# Design review: a minibinder for the Ureaplasma DUF2188 protein

The target is a DUF2188 domain-containing protein from Ureaplasma.

Target sequence: MATVAKKSTTKTQSTEKAAPKPTYYLSPYGDKGWKIMKRGGVRVTKVFKTKKEALEYSKTLCKNQEAVIFIQRKDGSFQDVKNYRDE

Starting binder: SARNDRVIGEAFYEYLQEQIRAQGASSEAEIKRIIRAMKGMLSARLNRLLRDGLRRKSPELYRIFLEAQ

The two are predicted to dock like this:
Amino acid sequence: MATVAKKSTTKTQSTEKAAPKPTYYLSPYGDKGWKIMKRGGVRVTKVFKTKKEALEYSKTLCKNQEAVIFIQRKDGSFQDVKNYRDE
Amino acid sequence: SARNDRVIGEAFYEYLQEQIRAQGASSEAEIKRIIRAMKGMLSARLNRLLRDGLRRKSPELYRIFLEAQ
Repeated sequence: MATVAKKSTTKTQSTEKAAPKPTYYLSPYGDKGWKIMKRGGVRVTKVFKTKKEALEYSKTLCKNQEAVIFIQRKDGSFQDVKNYRDE
Repeated sequence: SARNDRVIGEAFYEYLQEQIRAQGASSEAEIKRIIRAMKGMLSARLNRLLRDGLRRKSPELYRIFLEAQ
């Protein structure tokens, strides 16, 4: 008699699982704009006409979610990474 | 701070893993090219944080990073 072959799974008894803290990218969008997007996401979280506006928004977003955000330049290189995970 | 630097380095390690996966890279030569491209996109400071994160997270990628100079 077959045992089940599906292992998939299951369950498990973990006490609680904490969601991983998110990672964001602040990147060029189009010719002149900027976007913020979550790693692994399929949709842009928000688009901005200026980097200043994007940076201001990202501070609140990332503080509230204890996120890390990669900040890119127009040429795609990395200007900085800001870490808002606690401590 | 040291903790902040460690978090950033690990974030770059995770980014490298995602790039390897997204590009389907499987040979050492392909991975080395990805690493060289990343080095060109990072300041000296961020390159050091990536290096240190690789040293902590993956001896194999750390070795390739050193050889990709």

All structures and binding outcomes here are computed predictions, and none has been tested experimentally.

## Helix 1 and the start of helix 3

Round 1 makes the swap E18->D in binder helix 1, where the glutamate has no stable contact with the target. With this swap, the prediction is tighter binding. D18 forms a salt bridge with target R39. The charge is unchanged, so the shorter side chain probably places its carboxylate better. This design becomes the incumbent, the best so far and the base for further swaps.

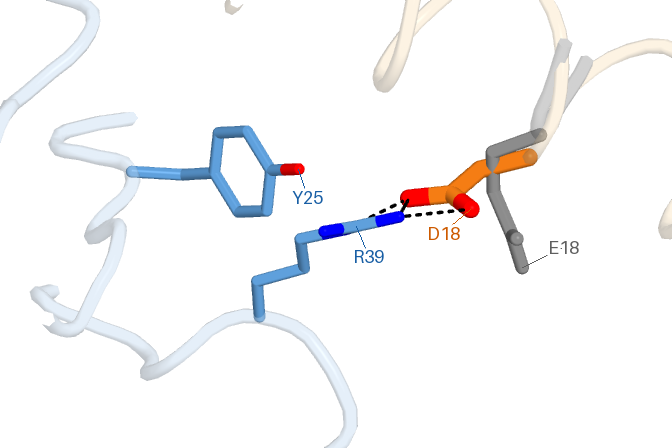
E18->D with target Y25 and R39, showing the old side chain in gray, the new one in orange and target residues in blue. Throughout, dashed lines are the polar contacts of just the one model drawn; a bond that most other predictions lack is treated as absent in the text.

Round 2 tries R3->A + R45->T. In the incumbent, R3 in helix 1 has no consistent partner, while R45 in helix 3 forms a salt bridge with target D80. Carrying both swaps, the binder is essentially unchanged in predicted binding, and the incumbent stays. A3 only grazes target E87, and T45 makes no lasting contact, which suggests that the lost bridge contributes little.

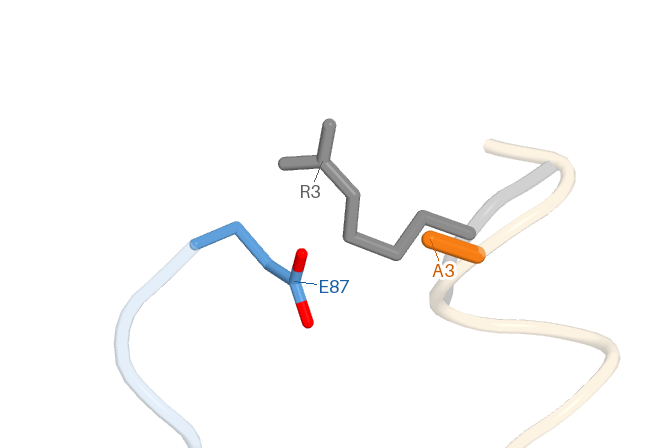
R3->A with target E87.

Round 3 applies N4->E to a helix 1 asparagine that hydrogen-bonds to target N83. The result is a loss of predicted affinity, and the swap is dropped. E4 rests against target N83 without the hydrogen bond, and binder R45 loses its bridge to target D80. A short, neutral amide may suit this site better than a longer acid.

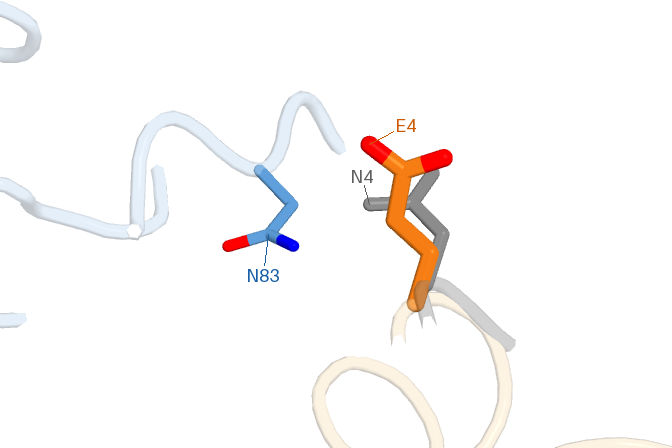
N4->E with target N83.

Round 4 combines R3->D + N4->D + I8->F in helix 1. R3 has no regular contact, N4 bonds to target N83, and I8 lies against target V81. Set against the incumbent, the variant's computed binding is judged far worse, and it is discarded.

D3 finds no partner, and D4 keeps the hydrogen bond but sits near the negative charge of target D86. F8 spreads across target V81, K82 and N83, while binder Y15 loses target F70 and binder M41 loses target S77. Charge repulsion and the bulkier ring are both plausible causes.

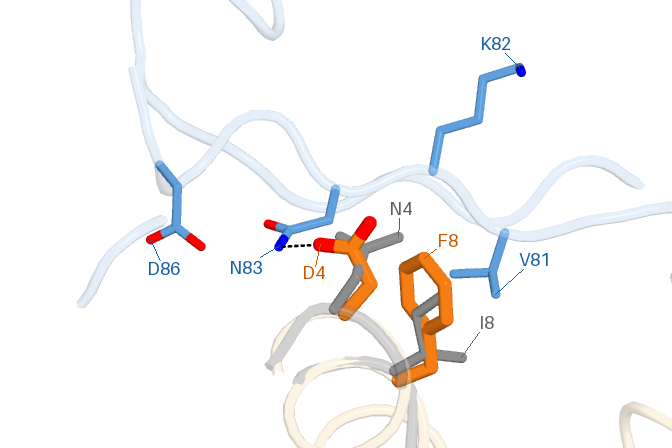
I8->F + N4->D with target V81, K82, N83 and D86.

## Helix 2 and the contact face of helix 1

Round 5 makes M41->Q in helix 2. The methionine lies against target S77 and F78, and its backbone hydrogen-bonds to that of F78. The swap has a roughly neutral influence on modeled binding and is not kept. Q41 preserves all these contacts, so the position may depend more on its backbone than on a hydrophobic side chain.

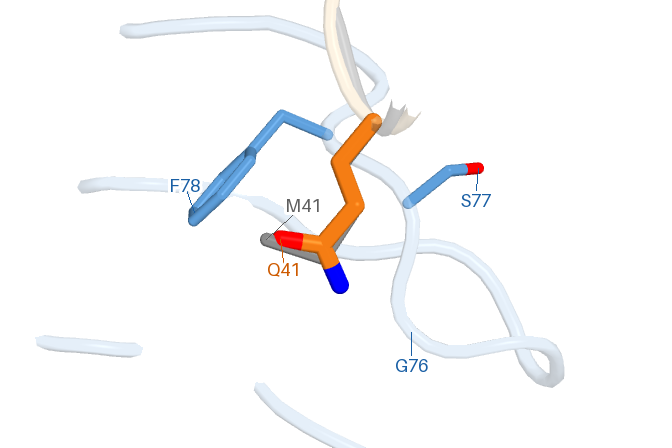
M41->Q with target G76, S77 and F78.

Round 6 pairs I8->L + D18->Y, changing helix 1 residues that respectively touch target V81 and bridge to target R39. With these swaps, the binder is expected to grip the target far less well, so the incumbent stands. L8 touches target V81 and N83, and Y18 leans on target R39 with no salt bridge. Losing the charge pair is a likely cost, though the leucine may contribute.

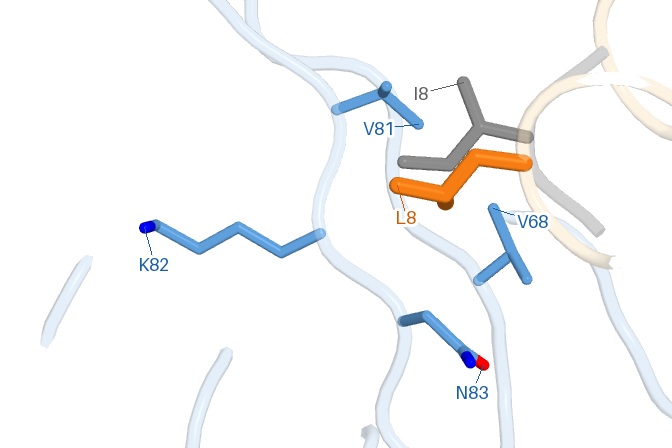
I8->L with target V68, V81, K82 and N83.

Round 7 tries D18->Y + M41->L, replacing the aspartate paired with target R39 and the methionine against target S77 and F78. If we introduce both, we see much looser predicted binding, and neither is kept. L41 retains the methionine's contacts, Y18 again only rests on target R39, and binder R45 loses its bridge to target D80. D18->Y is common to this loss and the previous one, making it the main suspect, although it is not tested alone.

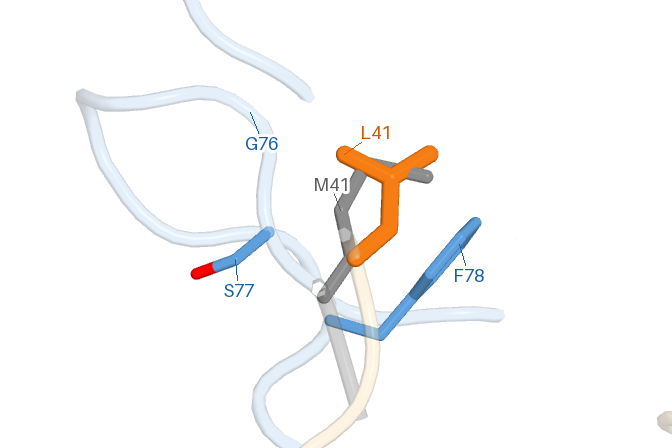
M41->L with target G76, S77 and F78.

## Helix 4

Round 8 makes Y62->F + E67->L in helix 4, where neither residue has a sustained contact with the target. Carrying the pair, the binder is about level with the incumbent in predicted binding and does not replace it. Neither new residue engages the target, so the added hydrophobic surface probably lies too far away to help.

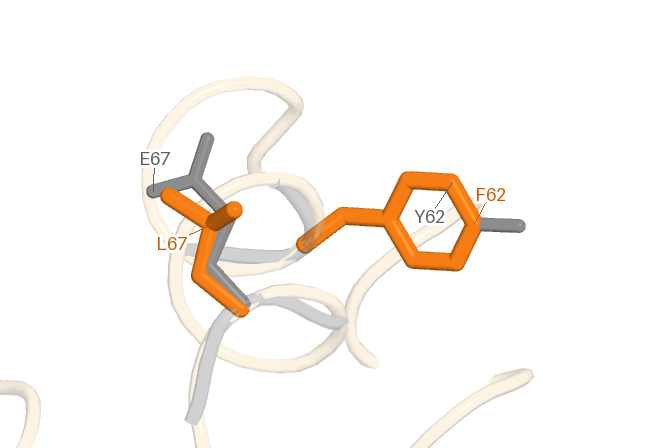
Y62->F + E67->L, with no target residue near enough to be drawn.

## The N-terminal half of helix 1

Round 9 tries N4->L + V7->Y. N4 hydrogen-bonds to target N83, and V7 sits against target N83 and R85. The variant shows a large loss of predicted affinity and is set aside. It cannot be placed reliably on the target, so there are no new contacts to interpret. Removing the amide or crowding a small residue's site with tyrosine could each be responsible.

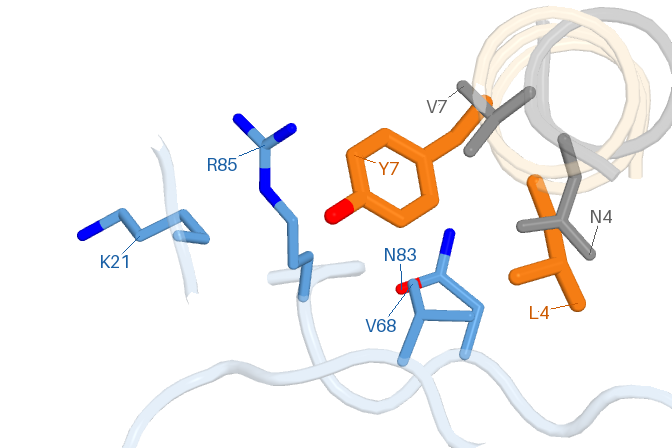
V7->Y + N4->L with target K21, V68, N83 and R85.

Round 10 combines N4->F + V7->S + F12->I. Besides the same neighbors of target N83, it changes F12, whose ring touches target F70, F78 and V81. Compared with the incumbent, its modeled binding is judged far worse, and nothing carries forward.

F4 touches target N83 and D86 and makes a backbone hydrogen bond with N83. S7 merely brushes target N83 and R85, and I12 keeps only target F70. Elsewhere, binder I8 picks up target N83 and binder L46 picks up target V81. Thinner packing at positions 7 and 12 may matter, but it cannot be separated from the loss of the asparagine.

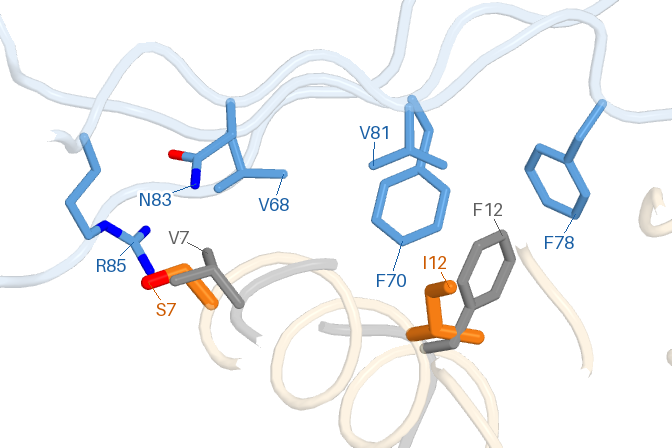
V7->S + F12->I with target V68, F70, F78, V81, N83 and R85.

## Helix 2 and the target's aromatic patch

Round 11 applies G40->S to a helix 2 glycine with no persistent target contact. Its influence on predicted binding is about neutral, and the glycine stays. The serine also finds no partner, which probably explains why so little changes.

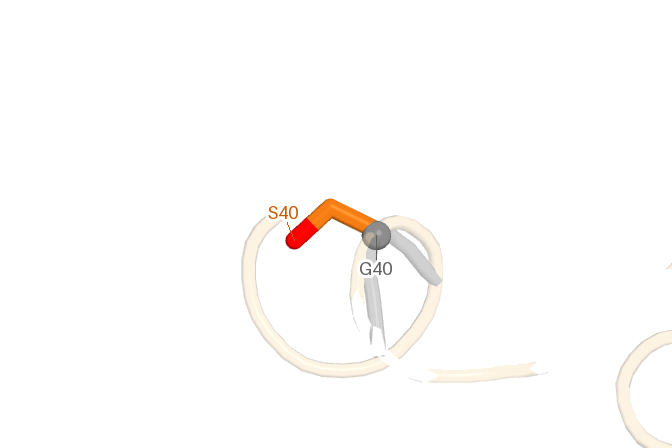
G40->S, with the old binder laid onto the new pose and no target residue near enough to be drawn.

Round 12 makes Y15->V in helix 1, where the tyrosine nestles among target Y25, F70 and F78. With valine, the binder is predicted to hold the target far more weakly, so Y15 stays. V15 reaches only target F70, and the binder shifts on the target. This single swap suggests that a large side chain is needed to span the aromatic patch and anchor the helix.

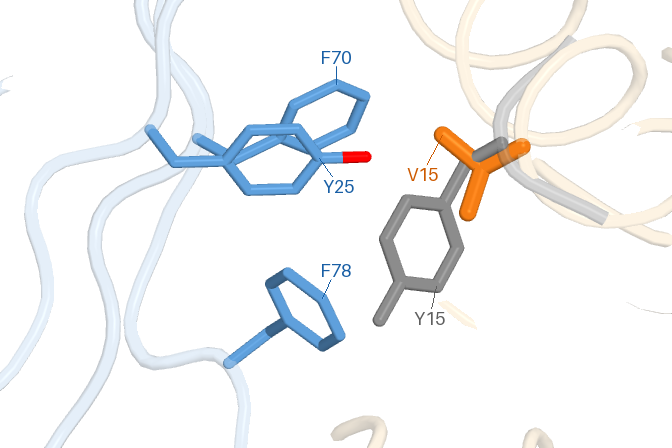
Y15->V with target Y25, F70 and F78.

Round 13 tries Y15->I + L42->E, changing that same tyrosine and a loop leucine that lies on target F78. Introducing them gives much looser computed binding, and both are dropped.

I15 still touches target Y25, F70 and F78, but E42 leaves F78 and only skims target R73. The pose shifts, with binder I8, M38 and L46 gaining target N83, F78 and Q79 respectively, and binder V7, F12 and M41 losing target N83, V81 and S77. An acid is probably a poor neighbor for the target's phenyl ring, and isoleucine may not replace tyrosine's flat face even when it reaches the same residues.

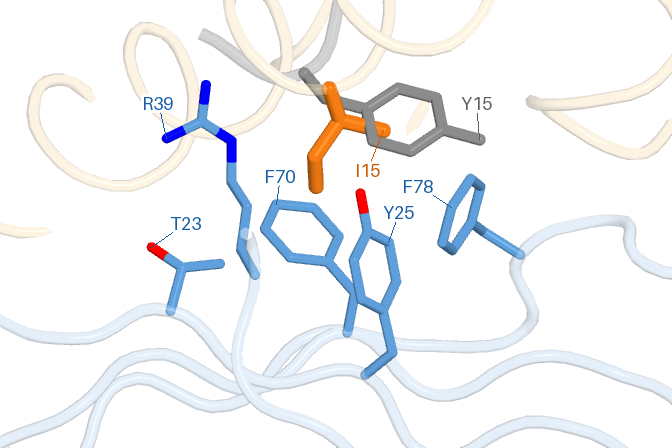
Y15->I with target T23, Y25, R39, F70 and F78.

## The junction of helices 2 and 3

Round 14 combines M41->K + L42->M + L46->Y. M41 contacts target S77 and F78, L42 contacts target F78, and L46 in helix 3 scarcely reaches target F78 and D80. Carrying these swaps, the binder is improved in predicted binding and becomes the incumbent.

K41 and M42 preserve their predecessors' contacts. Y46 settles against target D80 and V81, hydrogen-bonding to D80 and to the backbone of V81. Meanwhile, binder Y15 loses target F70, and binder R45 loses its bridge to target D80. Tyrosine's reach and hydroxyl offer a plausible explanation, but the gain belongs to the three swaps together.

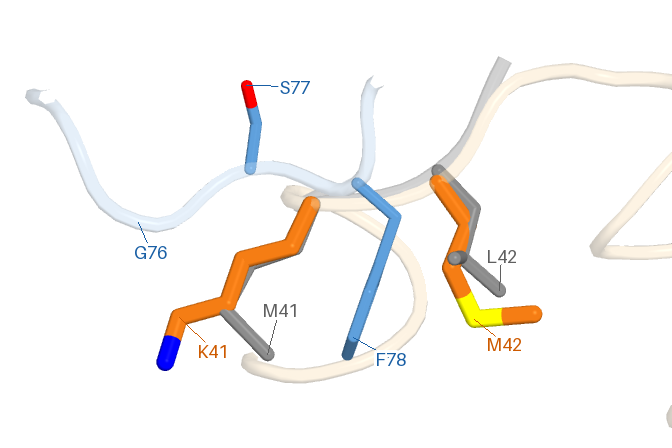
M41->K + L42->M with target G76, S77 and F78.

## The middle of helix 1 and the helix 2 contact

Round 15 tries I8->L + F12->Y + E14->A in helix 1. I8 touches target V81, F12 touches target F70, F78 and V81, and E14 lies along target R39 in a salt bridge. Predicted affinity falls steeply, and the incumbent stands. No trustworthy bound arrangement emerges, so contacts cannot explain the result. Alanine cannot form the bridge, and a hydroxyl at position 12 may be awkward among hydrophobic neighbors, but either cause is conjecture.

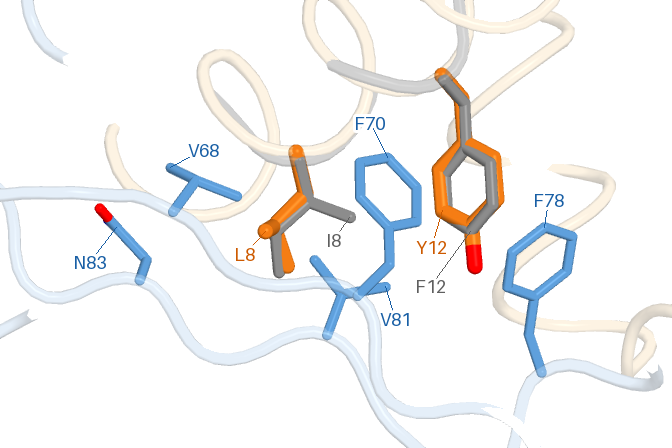
F12->Y + I8->L, with the variant laid onto the earlier design's pose beside target V68, F70, F78, V81 and N83.

Round 16 makes E14->Q + D18->E, altering the binder acids that bridge to target R39. Weighed against the incumbent, the variant's predicted binding is judged worse, and it is not kept. Q14 hydrogen-bonds to target R39 and E18 rests against it, but neither forms a salt bridge. Together with round 1, this suggests that both charge and side-chain length matter here.

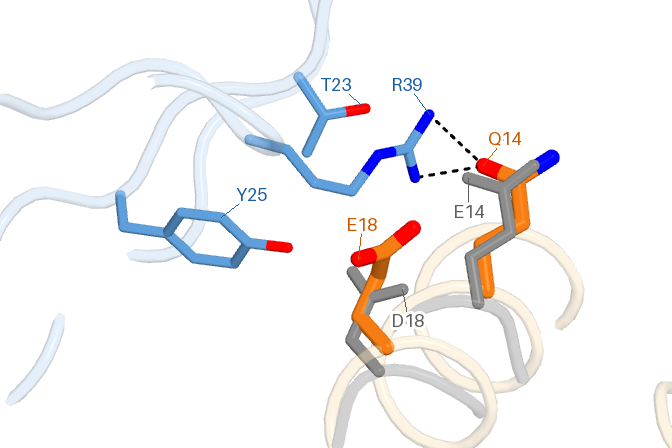
D18->E + E14->Q with target T23, Y25 and R39.

Round 17 pairs F12->L + K41->Q. F12 contacts target F70, F78 and V81, while K41 lies against target S77 and F78 and shares a backbone hydrogen bond with F78. The pair is predicted to favor binding and gives a new incumbent.

L12 touches only target F78. Q41 stays against target S77 and F78 and hydrogen-bonds to the latter's backbone. Binder Y15 regains target F70 and hydrogen-bonds to target Q72, binder D18 gains a hydrogen bond to target Y25, and binder I8 loses target V81. The smaller leucine may let helix 1 settle more favorably, though neither swap is isolated in this background.

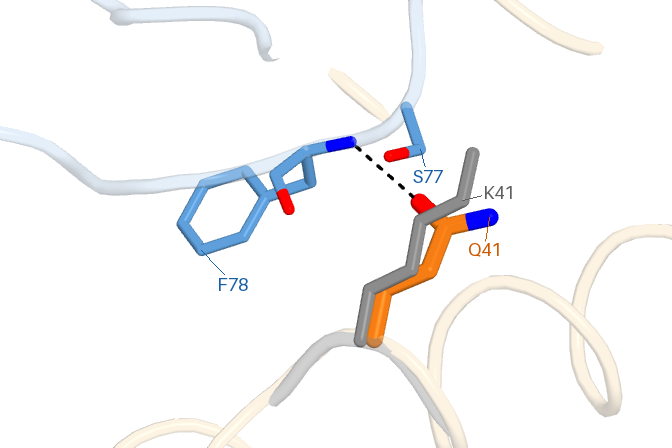
K41->Q with target S77 and F78, the old binder laid onto the new pose.

## The whole interface

The round 17 design is the best overall, with a confidently modeled interface and far better predicted binding than the start. It carries F12->L + E18->D + M41->Q + L42->M + L46->Y.

Final binder: SARNDRVIGEALYEYLQDQIRAQGASSEAEIKRIIRAMKGQMSARYNRLLRDGLRRKSPELYRIFLEAQ

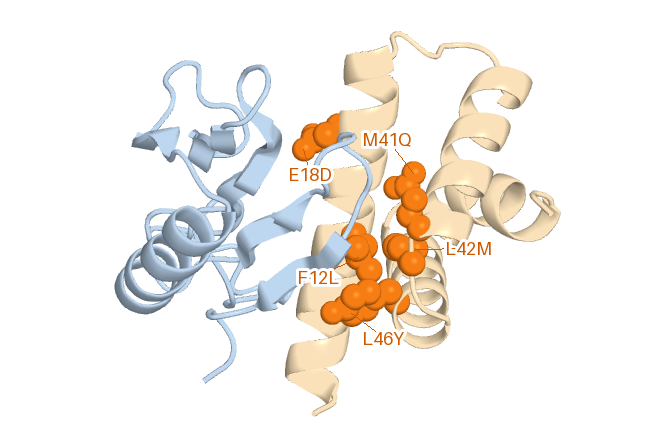
The final complex, with the target in pale blue, the binder in pale orange and side chains that differ from the start as orange spheres.

The predictions favor a binder that covers target Y25, F70 and F78 and surrounds that patch with well-placed polar contacts. Single swaps give the clearest support for three binder residues: Y15 across the aromatics, the short acid D18 at target R39, and the neutral amide N4 at target N83.

Evidence from combined swaps favors an acid at binder position 14, compact hydrophobic residues at 7 and 8, leucine at 12 and a hydrophobic residue at 42. It also supports tyrosine at 46, reaching target D80 and V81. Binder position 41 keeps its bond to the target backbone with varied side chains, while positions 40, 45, 62 and 67 appear tolerant of the swaps tried, as does position 3 of alanine.

The predictions argue against shrinking binder Y15, giving up the salt bridges to target R39, or placing acids at binder positions 4 and 42. Bulky aromatics at binder positions 4, 7 and 8 also warrant caution, since they appear only in combinations with much weaker predicted binding.